# Substitutions in a minibinder against EngB

The binder covers a surface on the probable GTP-binding protein EngB from Natranaerobius thermophilus where helices, strand residues and loops meet. Leucine, valine and proline side chains form a nonpolar patch, bordered by aspartates and glutamates. All structures here are predicted, and the binding outcomes are computed from them rather than measured.

Target sequence: MKVTNAEYMASAYLSSQFPSEMYPEISFIGRSNVGKSSLINTLINRKNLAYTSKQPGKTRTINFFLINKSLYFVDLPGYGFAKVSKTMQKDWEQLVNAYLSQRNTLKLSILIIDGRHGPKDADIDMFDYLLDFERPVLLVATKMDKVKANKRKQRITEMRSALELDQDDELITFSSATGEGKNELWQIIEDLL

Starting binder sequence: VPSPRNQALIRQAHVALLLGVGRVRDPARVEELAERAEARIRRLGGSVSRAREIKEAALRRVQ

The binder has 63 residues, so every higher residue number belongs to the target. Its first helix supplies most of the interface. V15 and L19 lie on the nonpolar patch, Q12 hydrogen-bonds to target D169 and the E164 backbone, and R5, R11 and R23 form salt bridges. Further bridges come from R36 and R40 on helix 2 and R50 on helix 3. Each design is made from, and compared with, the current lead, initially this sequence.

## Design 1: R29E

Owing to R29E, the predicted complex weakens greatly. Position 29, on binder helix 2, makes no steady target contact as either arginine or glutamate, so direct contacts do not explain the loss. The binder shifts, however, and R5 exchanges its bridges to target D128 and E164 for one to D132. Reversing a positive charge may reduce attraction to this acidic surface. The starting sequence remains the lead.

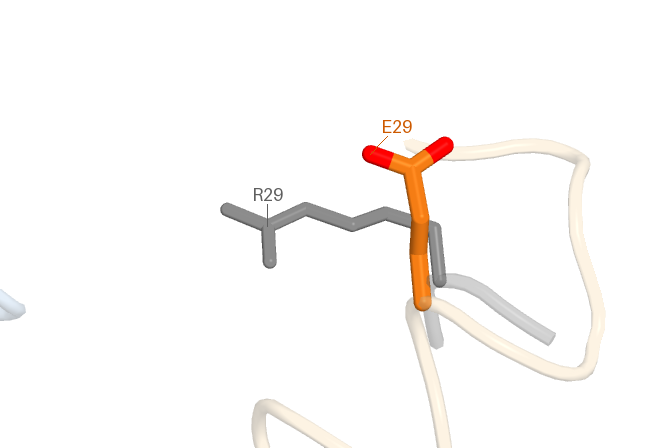
R29E, with the old side chain gray and the new one orange; target residues, blue in close-ups, are too distant to appear here. Only one of the repeated predictions is pictured each time, with dashes for its possible hydrogen bonds; the text follows the consensus of the predictions, so the two can differ.

## Design 2: V15F

The predicted outcome of V15F for engagement of the target is a slight improvement. Valine on helix 1 touches target L131, E134, P136 and V137. Phenylalanine keeps P136 and reaches L108, L138 and L192, plausibly good partners for a large nonpolar ring.

The binder moves as well. Its A8 meets target L131, while R11 loses its bridge to D132 and hydrogen-bonds to the L131 backbone. V15F is carried forward.

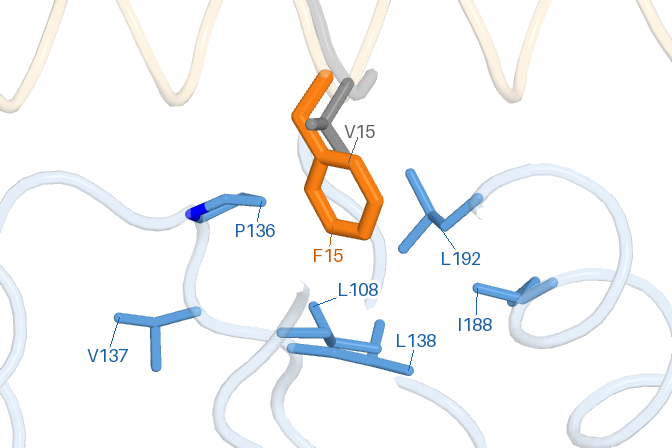
V15F beside target L108, P136, V137, L138, I188 and L192.

## Design 3: Q12W+A16R+L33N

In the prediction, Q12W+A16R+L33N seems to hurt binding severely. In the current lead, binder Q12 rests against target L131 and hydrogen-bonds to the V137 backbone, while A16 contacts D168 and L33 only grazes it. The variant cannot be placed reliably, so its contacts are unknown. Larger side chains may crowd helix 1, or asparagine may unsettle helix 2, but the effects cannot be separated. None is kept.

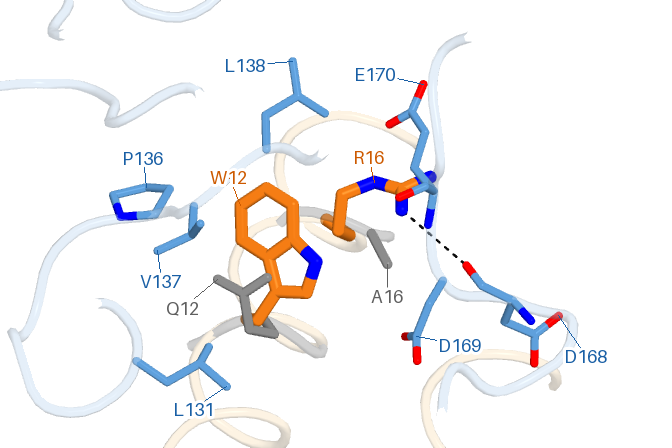
Q12W and A16R with target L131, P136 to L138 and D168 to E170.

## Design 4: R40N

Consider R40N. Relative to the current lead, predicted affinity is sharply lowered. Arginine reaches from helix 2 to bridge target D166 and D169, whereas the short, neutral asparagine only brushes D166. Binder R36 also loses its contact with target Q167. This acidic loop appears to favor the reach and charge of arginine, and R40 stays.

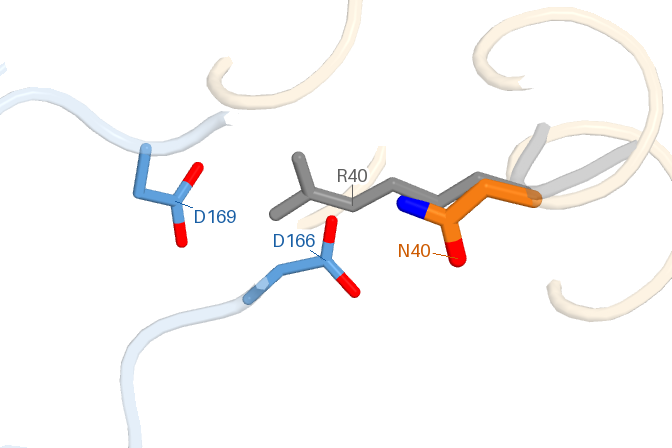
R40N facing target D166 and D169.

## Design 5: F15V+A16Y+R36L

Once F15V+A16Y+R36L is made, the modelled interaction is badly undermined. The substitutions remove the ring lying among the target leucines, enlarge the alanine beside target D168 and eliminate the arginine that bridges D168. No dependable arrangement of the complex emerges. Since valine at 15 alone is only slightly worse than phenylalanine, suspicion falls on the other two substitutions. The lead is unchanged.

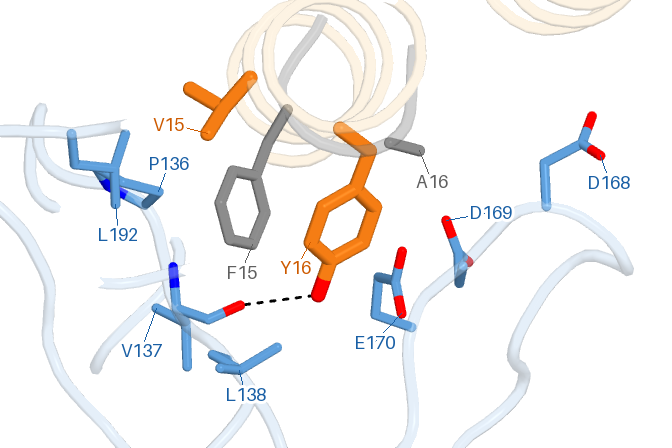
F15V and A16Y with target P136 to L138, D168 to E170 and L192.

## Design 6: Q12A+L19W+R36Y

Owing to Q12A+L19W+R36Y, the complex is expected to weaken greatly. Alanine cannot make the side-chain hydrogen bond that Q12 offers the target V137 backbone. Tryptophan adds bulk where L19 meets target E170 and I188, and tyrosine lacks the charge that pairs R36 with D168. Any of these could matter, but the binder's placement is too uncertain to interpret. All three are discarded.

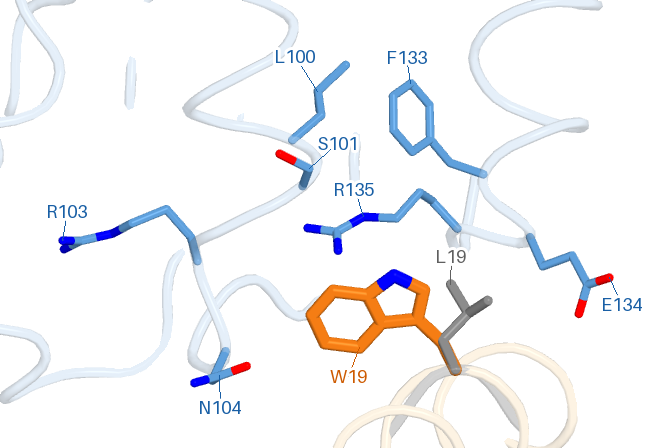
L19W with target L100, S101, R103, N104 and F133 to R135.

## Design 7: R5N

The computed outcome of R5N is probably a loss. Near the start of helix 1, arginine bridges target D128, while asparagine finds no lasting partner. Removing that charge pair would account for a decline, and R5 is retained.

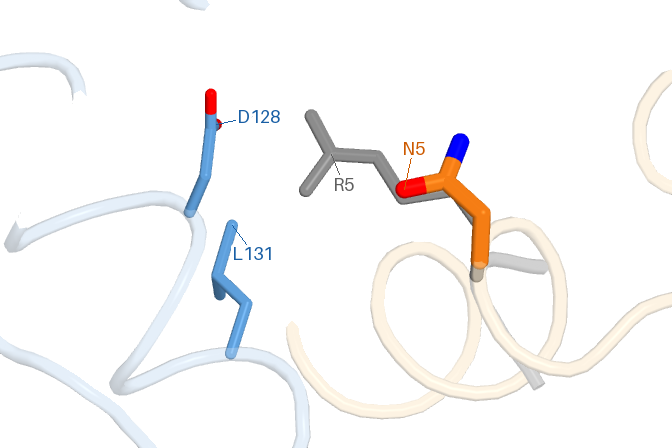
R5N near target D128 and L131.

## Design 8: R11L+F15I+R36W

As modelled, R11L+F15I+R36W seems to hurt binding greatly. In the current lead, binder R11 hydrogen-bonds to the backbone of target L131 and F133, F15 lies on the nonpolar patch, and R36 pairs with D168. The variant has no trustworthy bound position. Losing two positive charges opposite an acidic surface is a plausible cause, although no substitution is isolated. The lead stands.

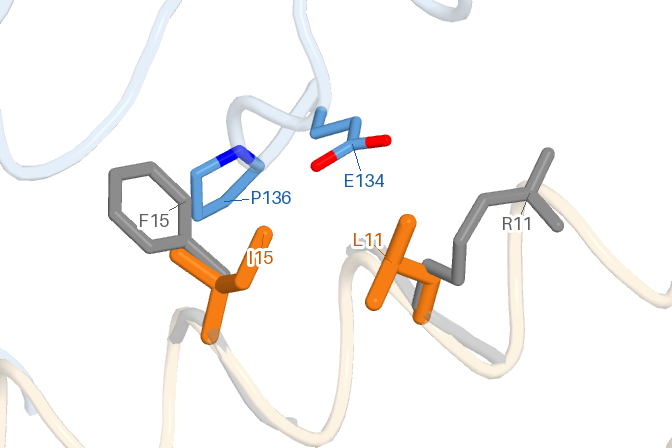
F15I and R11L with target E134 and P136.

## Design 9: Q12R+F15I+S49D

Consider Q12R+F15I+S49D. Predicted affinity is slightly raised over the current lead. The binder shifts, and position 12 gives up the target V137 backbone. As arginine, it bridges D128, hydrogen-bonds to the L163 backbone and lies against F127, L131 and E164. Isoleucine at 15 leaves the leucines reached by the ring and covers target L131 and E134 through V137.

Position 49 on helix 3 has no steady target contact before or after. Elsewhere, binder R11 regains its bridge to D132, and R5 switches from D128 to E164. The gain belongs to the combination, and all three substitutions enter the lead.

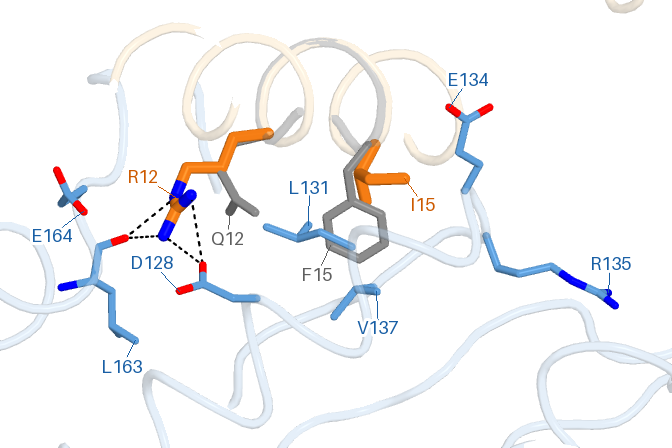
F15I and Q12R with target D128, L131, E134, R135, V137, L163 and E164.

## Design 10: L18F

Once L18F is made, the predicted interaction is strongly undermined. Leucine on helix 1 fits against target loop residues E134, R135 and P136, but phenylalanine retains only P136. Binder I15 also loses E134 and V137. The flat ring seems to follow this loop less well than the branched leucine, which is kept.

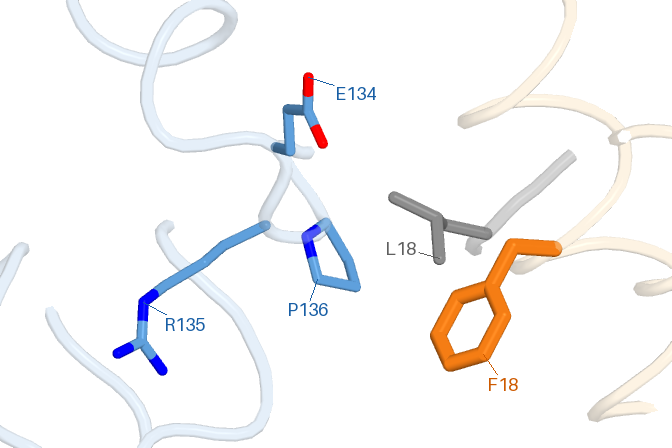
L18F against target E134, R135 and P136.

## Design 11: R5N+A16H+R25H

Owing to R5N+A16H+R25H, the modelled complex weakens slightly. Histidine at 16 contacts target D168 and D169, where alanine only skims D169. However, position 5 loses its bridge to target E164, and position 25, in a binder loop, loses its hydrogen bond to the D191 backbone. The bridge from binder R23 to D191 also disappears. These losses may outweigh the added packing, and the set is dropped.

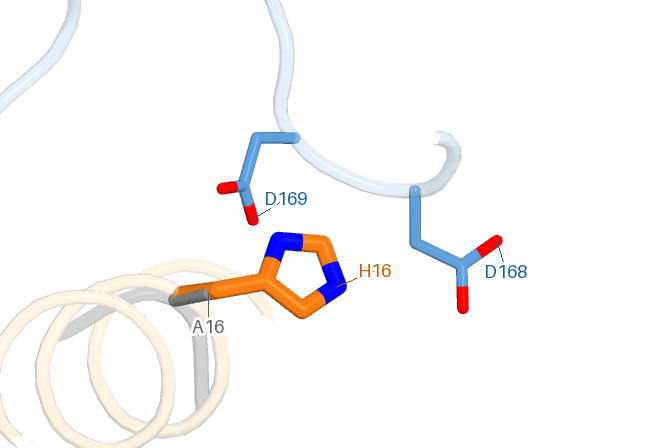
A16H beside target D168 and D169.

## Design 12: I15E+L18R+G22A

The predicted outcome of I15E+L18R+G22A is a large loss. Glutamate at 15 hydrogen-bonds to the target V137 backbone and arginine at 18 bridges E134, yet both positions lose contact with R135 and P136. Position 22 only grazes target D191 and L192 in either form. The new polar bonds may not repay the lost packing and the cost of drawing charges out of water. None of the three is adopted.

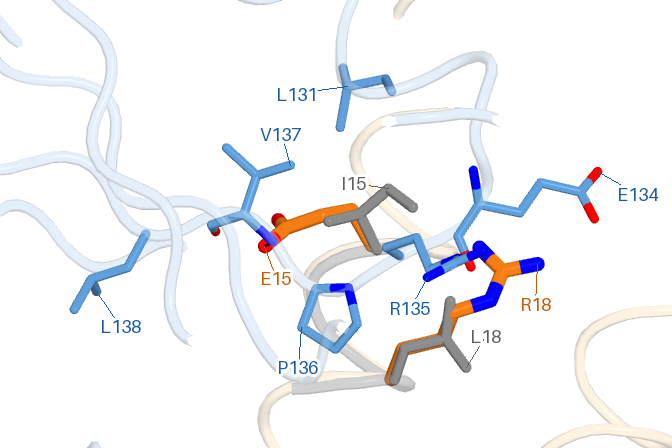
I15E and L18R with target L131 and E134 to L138.

## Design 13: I15V

By computation, I15V seems to help binding slightly. Valine, one carbon smaller, keeps target L131, P136 and V137 while releasing E134 and R135. No new contact explains the gain, although the smaller side chain may sit more easily against the loop. V15 returns to the lead, alongside R12 and D49.

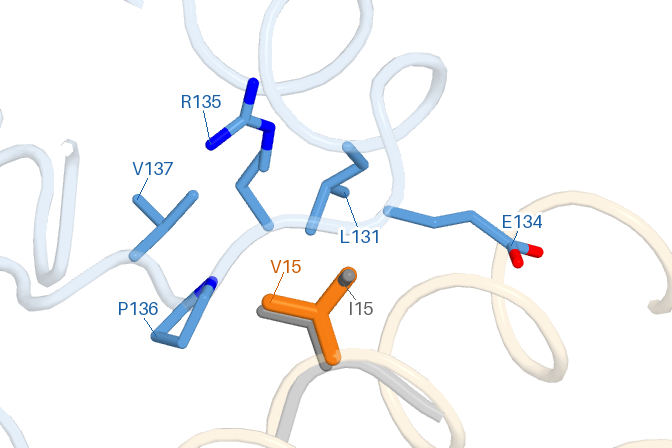
I15V with target L131 and E134 to V137.

## Design 14: A8R+R12Q+G20A

Consider A8R+R12Q+G20A. Against the current lead, expected affinity is slightly raised. Alanine at 8 has no steady target contact, but arginine reaches both D128 and E164 to form salt bridges. Glutamine at 12 surrenders its predecessor's D128 bridge, stays against F127 and L131, and hydrogen-bonds to D169 and the E164 backbone.

R8 thus appears to take over charge pairing from one helical turn away. G20A adds no steady contact, though alanine may stabilize helix 1. All three are carried forward.

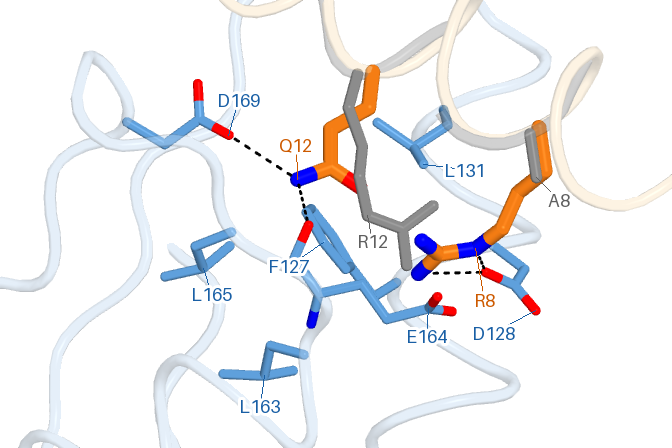
R12Q and A8R with target F127, D128, L131, L163 to L165 and D169.

## Design 15: Q12R

Once Q12R is made, the predicted interaction stays about as strong as in the current lead. Both residues contact target F127, L131 and the E164 backbone. Arginine exchanges the D169 hydrogen bond for a D128 bridge and a bond to the L163 backbone, apparently an even trade. This suggests that the preceding gain comes from A8R, G20A or both. Q12 stays.

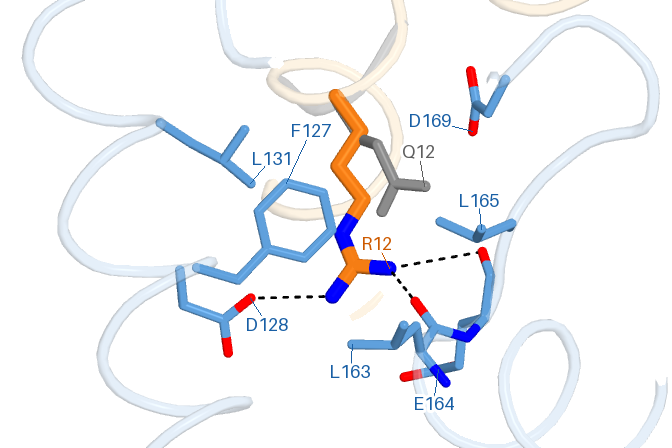
Q12R with target F127, D128, L131, L163 to L165 and D169.

## The final design: A8R+G20A+S49D

Design 14 is the best overall. Positions 12 and 15 have returned to their original residues, leaving three substitutions. Although each accepted step is slight, predicted binding is far better than at the start, and the interface is modelled with confidence.

Final binder sequence: VPSPRNQRLIRQAHVALLLAVGRVRDPARVEELAERAEARIRRLGGSVDRAREIKEAALRRVQ

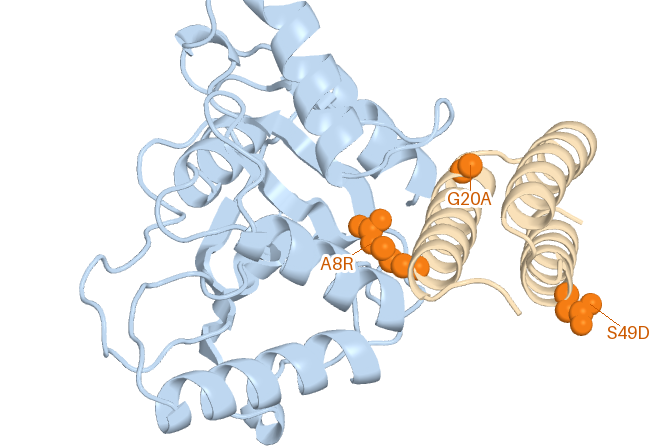
The final complex, with the target pale blue, the binder pale orange and side chains that differ from the start as orange spheres.

## What this surface wants from a binder

The predictions favor a helix that lays nonpolar side chains at 15, 18 and 19 over the patch around target P136. Position 15 accepts valine, isoleucine or, with a shift of the binder, phenylalanine, while position 18 favors leucine over phenylalanine. At 12, glutamine and arginine both combine packing with hydrogen bonds to the target backbone.

Around this center, the predictions favor long, positive side chains. Binder R5, R8 and R11 engage target D128, D132 and E164, while R23 and R25 meet the region around D191. R36 and R40 hold the acidic loop from D166 to D169, with the clearest evidence for R40.

The models argue against shortening these arginines to neutral residues, placing phenylalanine at 18 or reversing the charge at 29, even though that position makes no steady contact. Charged residues at 15 and 18, tryptophan at 12 or 19, and uncharged replacements at 11 or 36 also warrant caution, although they appear only in combinations.